# Design review of a minibinder against a phage protein

The target was a phage protein with the sequence: MKNFNKEVFDVLRTDAIIKTELGGEFIYQFVKGNDKTDIWITFSELNRSPGVYAENEEKTSNVMYQVDIWSMSPIKTQLKSAVQAAMKKLSFQRISTFPDYEMDTKIYRYGFRFLTEIMN

The starting binder had the sequence: MDYSELTPEERDEIERLRERLLERFKGKLDGYQRFALRMYVPNYYYIYIRAGISEERLFERLVQIMEEEVKR

The two are predicted to dock like this:
């Protein structure tokens, strides 16, 4: 069964707006690397569940990714929109968002959950 | 130490923290939420502990995050 880790990495890494706003290609699967940066993106597949059944066979699967923007300054709407647009190129639809501010560390987070349905 | 990746000690601390949270939310998380917890722990560990903030404060924050997660 196909995962989208490479495709998600590539679509986020190559987006011109994302690259400009990050000041580089600070995109990490699962957990941040050791690059010294004030703003970065992490992504991870959360789970995979059965989609549509036909004739007692699972014909599709639901695939969900969480993408988080982490920043030491307020996260611009332009960056949020660029992440959503990049994921849409892979047919992922945004199903929820999670804005947050970590008072202790002064780090902003903007999380997304994206969902797509794929053929088995 | 070169911090290109977490140390074995840091990984052990992350695993203990994850187990502590799983016990706190025993029977309360669905599959997506359990995986979200696995993802949140190392990322929050990174920003809290490497900023010199205590593990107890980190635990309190992760409890708050997971309480919000459960309400979704």
């Amino acid at each position: 069964m196909k995962n989208f880790n490479k495709e998600v990495f590539d679509v986020l890494r190559t987006d011109a707006i994302i690259k400009t706003e990050l000041g580089g290609e600070f995109i990490y699967q699962f957990v941040k690397g050791n690059d010294k940066t004030d703003i970065w993106i992490t992504f991870s597949e959360l789970n995979r569940s059965p989609g549509v059944y036909a004739e007692n066979e699972e014909k599709t699967s639901n695939v969900m990714y969480q993408v988080d923007i982490w920043s030491m300054s307020p996260i611009k709407t332009q960056l949020k929109s660029a992440v959503q647009a990049a994921m849409k190129k892979l047919s992922f639809q945004r199903i929820s968002t999670f804005p947050d501010y970590e008072m202790d560390t002064k780090i902003y987070r903007y999380g997304f959950r994206f969902l797509t349905e794929i053929m088995n | 130490m070169d911090y290109s990746e977490l140390t074995p000690e840091e990984r052990d601390e992350i695993e203990r923290l994850r187990e502590r949270l799983l016990e706190r939310f025993k029977g309360k998380l669905d599959g997506y939420q359990r995986f979200a917890l696995r993802m949140y722990v190392p990322n929050y560990y990174y920003i809290y502990i490497r900023a010199g903030i205590s593990e107890e404060r980190l635990f309190e924050r992760l409890v708050q995050i997971m309480e919000e997660e459960v309400k979704r």

All structures and effects on binding described here were predicted computationally, and none was measured.

1. Binder edits Tyr3Asn/Phe35Ile/Arg50Ser/Arg72Tyr made predicted binding much weaker than in the starting design, which remained the parent sequence. Before the edits, binder Phe35 lay against target Leu46, Arg50 hydrogen-bonded to target Asn34, and Arg72 rested on target Phe98, while Tyr3 had no consistent contact. The candidate could not be placed reliably on the target, so the loss could not be traced to any one edit.

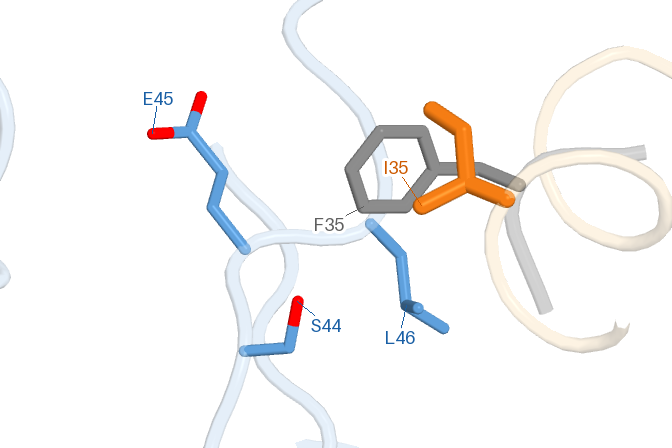
Binder edit Phe35Ile is shown beside target Ser44, Glu45 and Leu46, with the old side chain gray, the new one orange and target residues blue. The close-ups each come from a single predicted structure, whose polar contacts are dashed; the description keeps to bonds found in a majority of the models.

2. With Tyr40His/Asn43Gly/Tyr46His/Glu69Asn, predicted binding was greatly reduced. Each replaced residue had made a polar interaction: Tyr40 with target Gln66, Asn43 with the backbone of target Phe30, Tyr46 with target Lys32, and Glu69 with target Arg113. No dependable binding arrangement emerged. Disturbing these interactions together, while putting a flexible glycine into the binder's second helix, may have removed too much support.

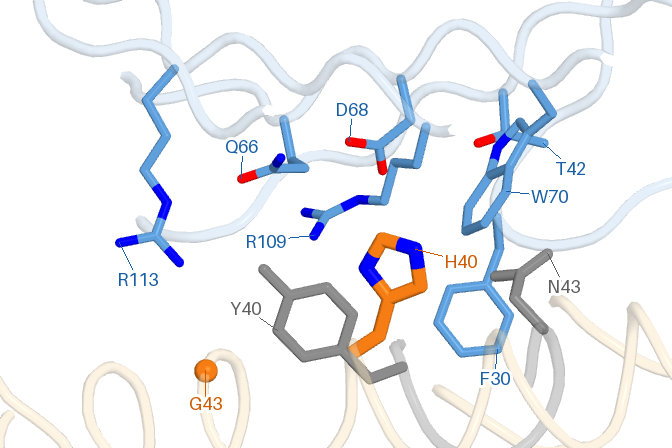
Binder edits Tyr40His/Asn43Gly appear with target residues including Phe30, Gln66 and Trp70.

3. Tyr32Arg/Arg50Lys/Glu69Asp/Arg72Leu gave weaker predicted binding. In the second helix, binder Arg32 kept the tyrosine's contacts with target Asn47 and Met64 and added Leu46, but lost the hydrogen bond to target Ser49 and brought a positive charge near target Arg113. Binder Lys50 gave up the bond to target Asn34, whereas Asp69 and Leu72 retained their predecessors' partners. Repulsion and lost hydrogen bonds were plausible costs, although neither was isolated.

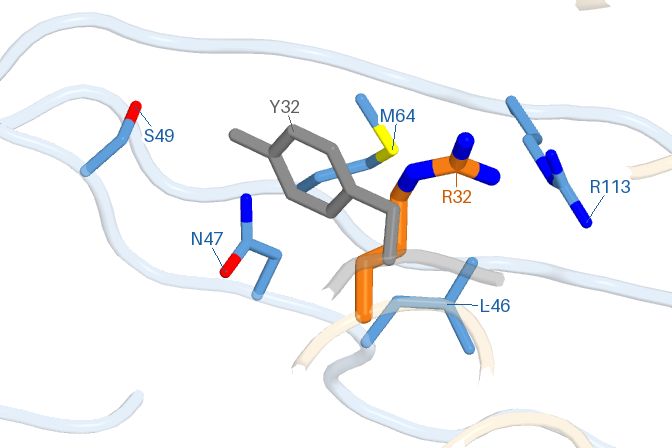
Binder edit Tyr32Arg is drawn among target Leu46, Asn47, Ser49, Met64 and Arg113.

4. Phe35Met improved predicted binding, and this candidate became the parent sequence. Both side chains reached from the second helix to target Leu46. Elsewhere, binder Tyr32 gained contact with that leucine while losing its hydrogen bond to target Ser49, and binder Asn43 gained a hydrogen bond to the backbone of target Lys32. Methionine is hydrophobic but more flexible than phenylalanine, which may have let the helix settle more comfortably.

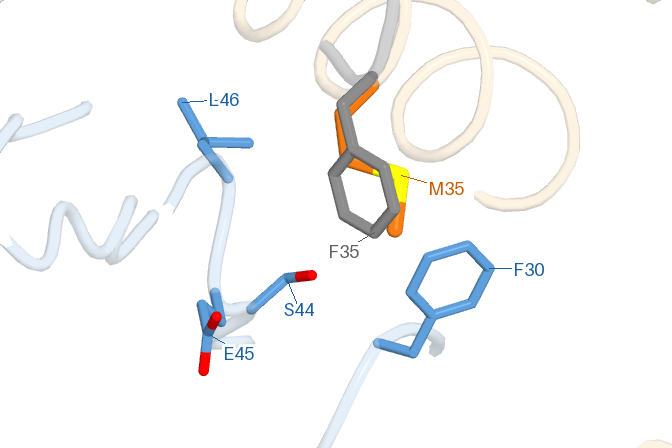
Binder edit Phe35Met is shown with target Phe30, Ser44, Glu45 and Leu46.

5. Arg57Ile sharply reduced predicted binding. Arg57, in the binder's third helix, had formed a salt bridge with target Asp104, which the shorter, uncharged isoleucine only grazed. Binder Tyr48 also lost its hydrogen bond to that aspartate, Ile47 its contact with target Thr105, and Asn43 its bond to the backbone of target Lys32. The salt bridge therefore seemed to anchor a wider set of interactions around this target loop.

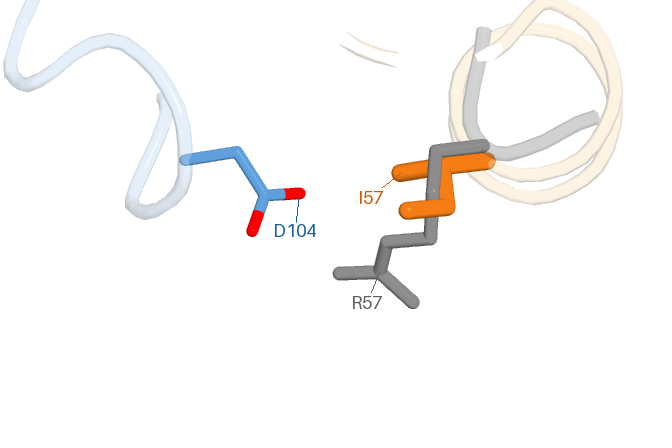
Binder edit Arg57Ile appears opposite target Asp104.

6. After Glu5Lys, predicted binding was weaker. In the parent sequence, Glu5 of the binder's opening loop lay against target Asn34, and lysine did the same. The losses came elsewhere: binder Met39 no longer met target Phe30, and Tyr48 no longer hydrogen-bonded to target Asp104. The charge reversal may have shifted the binder, but the local contacts did not explain the result.

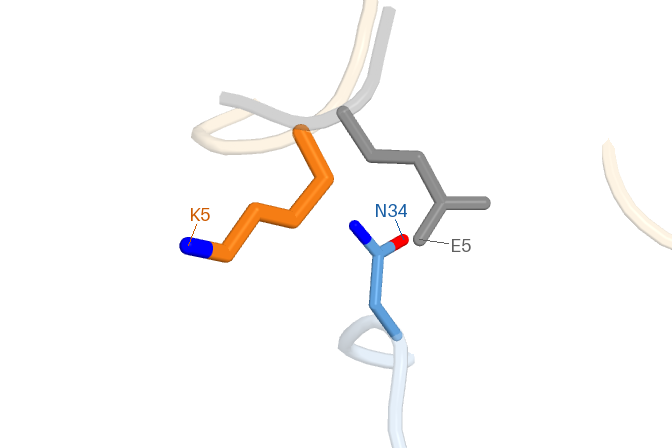
Binder edit Glu5Lys is drawn next to target Asn34.

7. Glu5Asn/Arg18Gln/Pro42Ala produced stronger predicted binding, and all three edits were carried forward. Binder Asn5 stayed against target Asn34, reached Gly33 and hydrogen-bonded to the backbone of target Lys32. Ala42 kept the proline's contacts with target Phe30 and Val31, while position 18, in the first helix, had no lasting contact either way. Binder Tyr46 gained a bond to the backbone of target Gly33, although Asn43 lost its bond to target Lys32 and Ile53 left target Thr105. A better match between the loops and removal of a proline from the second helix were both possible explanations.

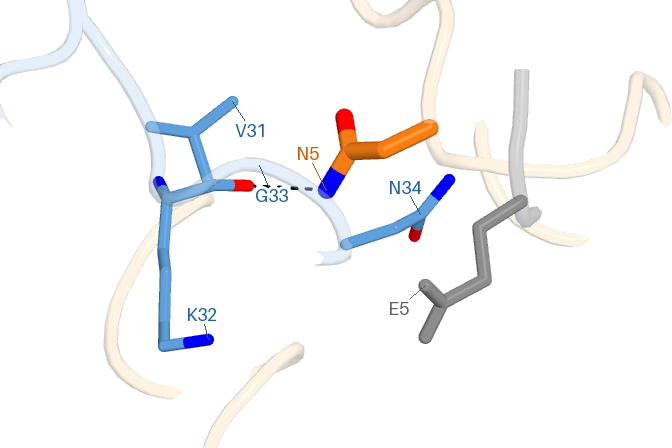
Binder edit Glu5Asn is shown along target Val31, Lys32, Gly33 and Asn34.

8. Asn43Pro weakened predicted binding. Binder Asn43 had hydrogen-bonded to the backbone of target Phe30 and touched target Val31 and Trp70, but proline kept only the tryptophan contact. Binder Met1 and Met39 also parted from target Phe30, among other rearrangements. Proline cannot replace asparagine's side-chain hydrogen bonding and tends to bend a helix, so both properties probably counted against it.

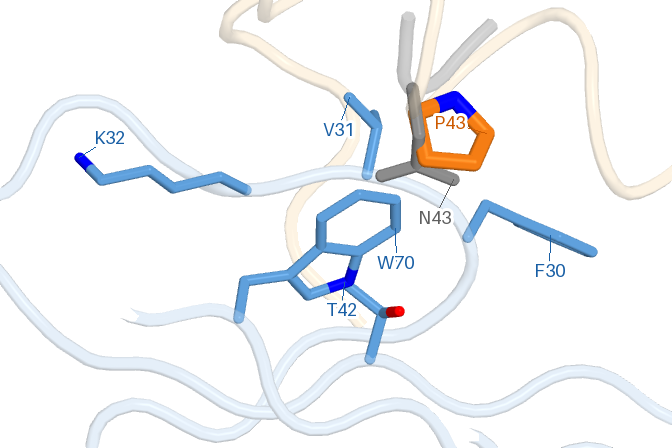
Binder edit Asn43Pro appears with target Phe30, Val31, Lys32, Thr42 and Trp70.

9. For Gly31Ile/Met35Ile/Ile47Met/Arg61Met, predicted binding was far weaker. In the parent sequence, Gly31 skimmed target Leu46, Met35 sat against it, and Ile47 met target Trp40, Trp70 and Ile107. Binder Arg61 formed salt bridges with target Asp100 and Glu102, which methionine could not supply. That loss was one likely cost, but the candidate's placement was too uncertain to separate it from the changes in hydrophobic shape.

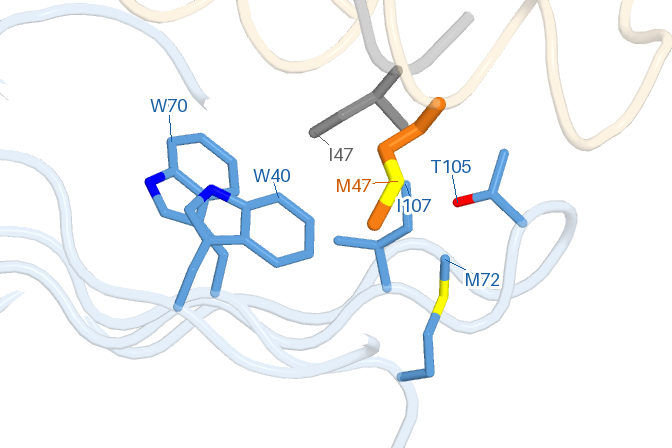
Binder edit Ile47Met is drawn with target residues including Trp40, Trp70 and Ile107.

10. Asp2Glu/Ala42Tyr/Arg57Met/Ile65Leu brought a large reduction in predicted binding. Binder Tyr42 still lay against target Phe30 and Val31, and positions 2 and 65 made marginal contact at most, before or after. Met57, however, lost the salt bridge to target Asp104 and scarcely reached it. The resemblance to Arg57Ile made this the leading suspect, although the bulky tyrosine could also have contributed.

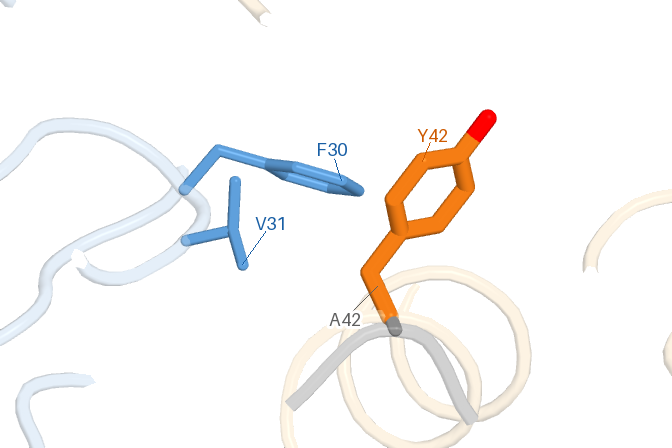
Binder edit Ala42Tyr is shown against target Phe30 and Val31.

11. Tyr32Val left predicted binding essentially unchanged, and the parent sequence was retained. Valine touched target Leu46, Asn47 and Met64 just as tyrosine had, though binder Ala36 lost contact with target Leu46. An aromatic ring thus appeared unnecessary at this position, where a small hydrophobic side chain could reach the same patch.

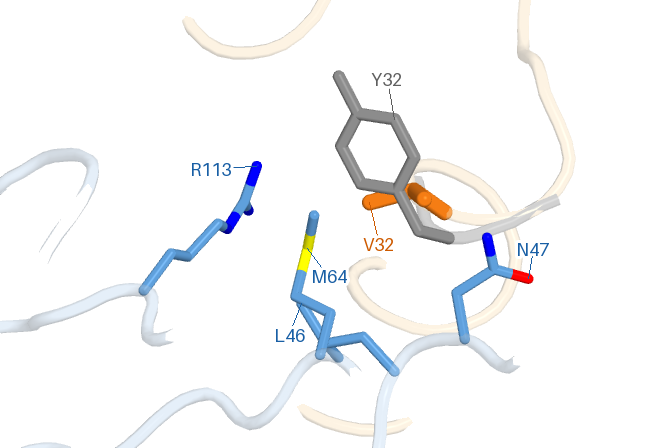
Binder edit Tyr32Val appears beside target Leu46, Asn47, Met64 and Arg113.

12. With Glu10Asp/Tyr44His/Tyr46Val/Ile47Leu, predicted binding was improved, making this the new parent sequence. Binder His44 kept contact with target Trp70 and the hydrogen bond to Glu102, but not the bond to Arg109. Leu47 took over the site formed by target Trp40, Trp70 and Ile107. Val46 gave up the tyrosine's interactions with target Lys32 and Gly33, and position 10 remained without a steady partner. Meanwhile, binder Arg38 reached target Phe30, and Met39 reached target Phe43 and Ser44. A closer fit of the second helix may have outweighed the lost hydrogen bonds, though no single edit could be credited.

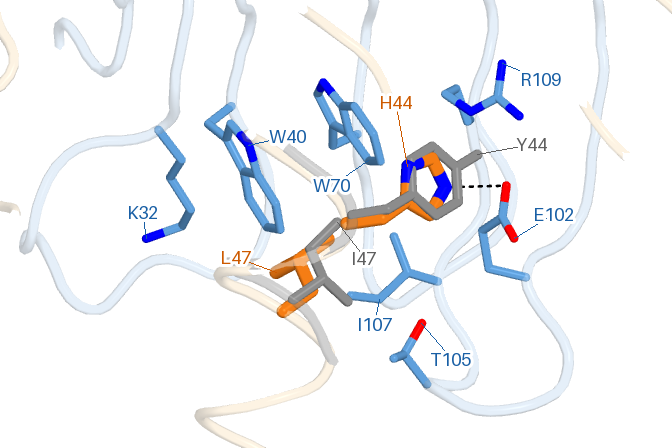
Binder edits Tyr44His/Ile47Leu are drawn with target residues including Trp40, Trp70, Glu102, Ile107 and Arg109.

13. Glu69Asp reduced predicted binding. The salt bridge from the third helix to target Arg113 survived, but binder His44 lost its hydrogen bond and contact with target Glu102, and Ala36 left target Leu46. New hydrogen bonds from binder Tyr32 to target Ser49 and from Tyr48 to target Glu102 did not compensate. Aspartate is one carbon shorter than glutamate, so maintaining the bridge may have pulled the binder out of its better alignment.

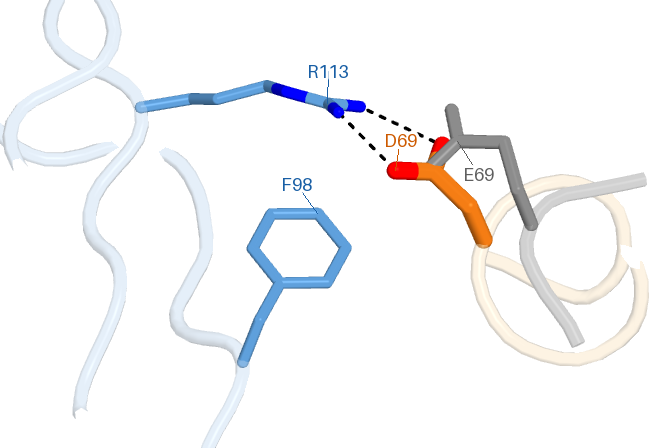
Binder edit Glu69Asp is shown near target Phe98 and Arg113.

14. Ala36Leu/Arg57Gln/Ile65Val/Glu69Leu made predicted binding much weaker. Binder Ala36 had fitted against target Leu46, and Ile65 had only brushed target Glu102 and Arg109. The other edits removed the charges that paired with target Asp104 and Arg113. Losing those pairings was a plausible cause, perhaps with crowding by Leu36, but there was no trustworthy complex in which to check.

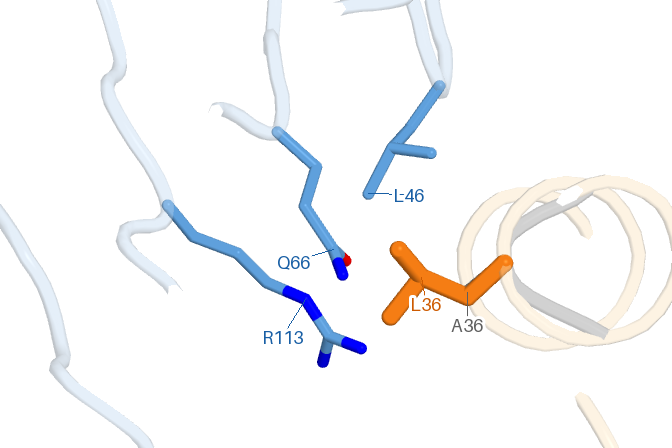
Binder edit Ala36Leu appears with target Leu46, Gln66 and Arg113, with the candidate overlaid on the parent sequence's pose.

15. Following Tyr3Leu/Ala42Lys/Glu69Met, predicted binding fell steeply. In the parent sequence, Tyr3 and Ala42 both met target Phe30, with Ala42 also touching target Val31. The candidate's position on the target was unresolved. A charged lysine may have suited that hydrophobic patch poorly, and methionine could not preserve the salt bridge from binder position 69 to target Arg113.

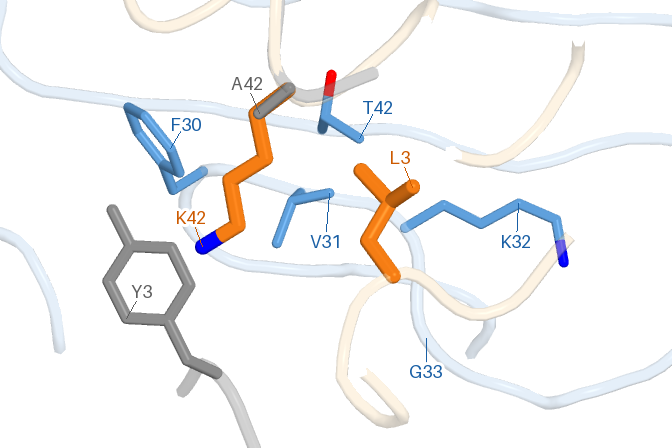
Binder edits Tyr3Leu/Ala42Lys are superimposed on the parent sequence's pose, near target Phe30, Val31 and Lys32.

16. Met1Ile/Tyr32Gln/Ala42Trp/Ile65Met resulted in weaker predicted binding. Binder Gln32 kept contact with target Leu46, Asn47 and Met64 but not Arg113, Trp42 stayed against target Phe30 and Val31, and Met65 remained peripheral. The binder's opening loop rearranged: positions 1 and 3 left target Phe30, while Tyr3 met target Lys32 and Ser4 met target Asn34. Either the large tryptophan or the edit at position 1 could have displaced that loop.

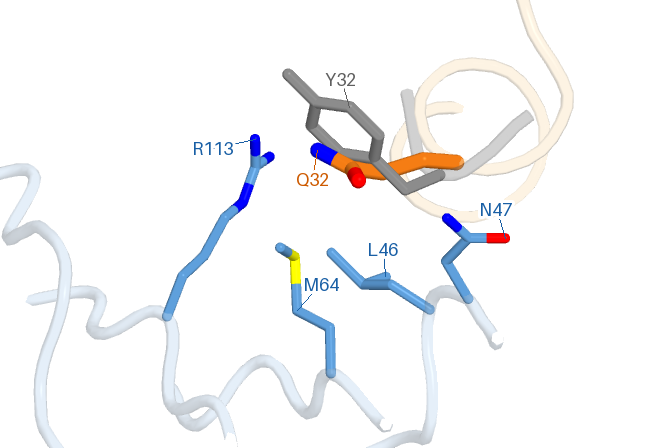
Binder edit Tyr32Gln is drawn beside target Leu46, Asn47, Met64 and Arg113.

17. Ile65Leu made no appreciable difference to predicted binding and was not carried forward. In the third helix, isoleucine had lightly touched target Glu102 and Arg109, and leucine did likewise while also grazing target Asp100. Binder Arg50 gained a hydrogen bond to the backbone of target Gly33 without evident benefit. Position 65 seemed too loosely engaged for the choice between these similar side chains to matter.

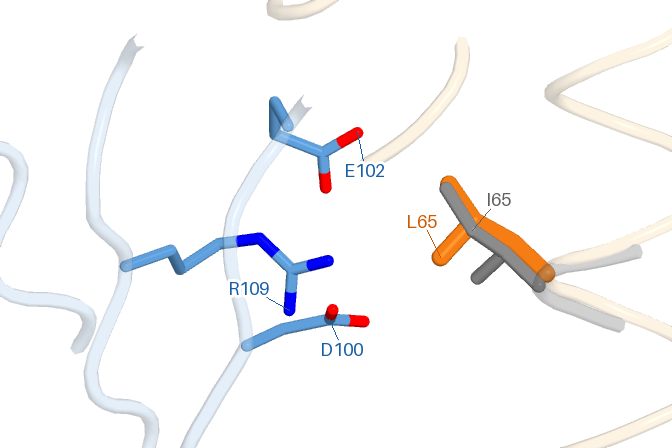
Binder edit Ile65Leu is shown with target Asp100, Glu102 and Arg109.

18. With Met39Ser, predicted binding was reduced. Met39 had stretched from the second helix across target Phe30, Phe43, Ser44 and Gln66, whereas serine reached only Phe30. Binder Met35 and Arg38 also lost contact with that phenylalanine, and Ala36 with target Leu46, although Val46 gained firmer contact with target Val31. The short, polar serine probably left this part of the interface underfilled.

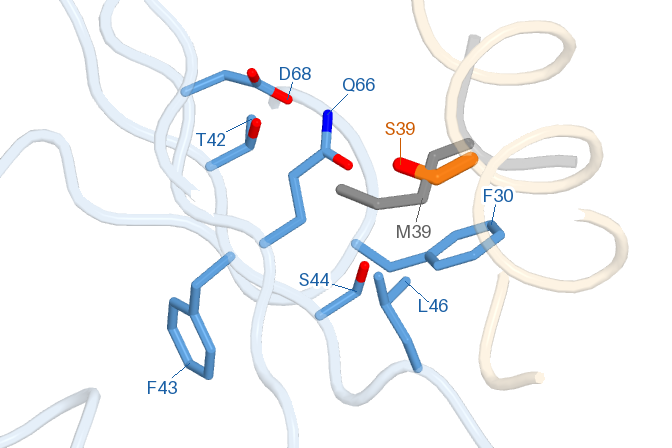
Binder edit Met39Ser appears among target residues including Phe30, Phe43, Ser44 and Gln66.

19. Leu47Pro greatly weakened predicted binding. Proline retained contact with target Ile107 but lost Trp40 and Trp70. Farther along the second helix, binder Ala36, Arg38 and Met39 separated from target Leu46, Phe30 and Phe43, respectively. This spread of losses suggested that proline distorted the helix as well as uncovering the tryptophans.

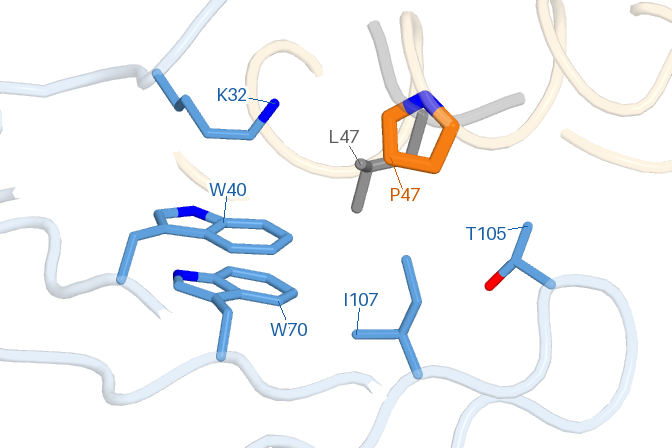
Binder edit Leu47Pro is drawn with target Lys32, Trp40, Trp70, Thr105 and Ile107.

The best design overall was candidate 12, whose predicted binding was much stronger than that of the starting binder and whose interface was modelled with confidence. It combined Phe35Met, Glu5Asn/Arg18Gln/Pro42Ala and Glu10Asp/Tyr44His/Tyr46Val/Ile47Leu.

Its sequence was: MDYSNLTPEDRDEIERLQERLLERFKGKLDGYQRMALRMYVANHYVLYIRAGISEERLFERLVQIMEEEVKR

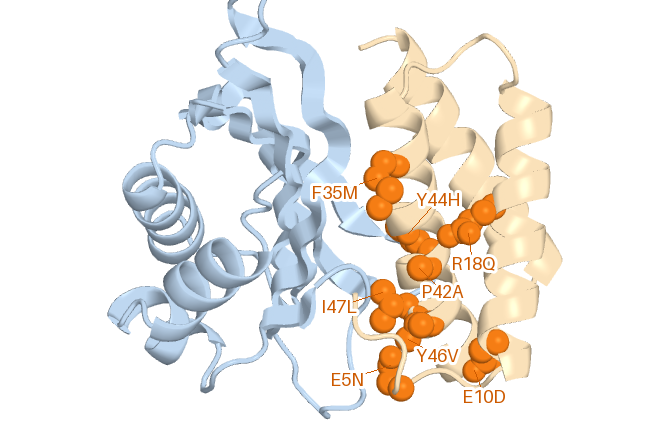
The final complex is shown with the target in pale blue, the binder in pale orange and the side chains that differ from the start as orange spheres.

The predictions favored a binder whose second helix laid hydrophobic side chains across the target's strands and the loop bearing Phe30. On the binder, this meant flexible Met35 against target Leu46, long Met39 reaching from target Phe30 to Gln66, and an aliphatic residue such as Leu47 against target Trp40, Trp70 and Ile107. Alanine was the best-supported choice at binder position 42, although alternatives were only compared alongside other edits. Binder position 32 accepted tyrosine or valine, and position 65 isoleucine or leucine.

Around that core, the predictions favored polar groups of suitable charge and reach. Single edits supported binder Arg57 opposite target Asp104, glutamate over aspartate at position 69 opposite target Arg113, and Asn43 against the backbone of target Phe30. The best design also paired binder Arg61 with target Asp100 and Glu102, His44 with target Glu102, Tyr48 with target Asp104, Tyr40 with target Gln66, and Asn5 with the backbone of target Lys32, though their separate contributions were not established. The clearest binder changes to avoid were proline at 43 or 47, loss of the positive charge at 57, shortening to serine at 39 or aspartate at 69, and lysine at 5.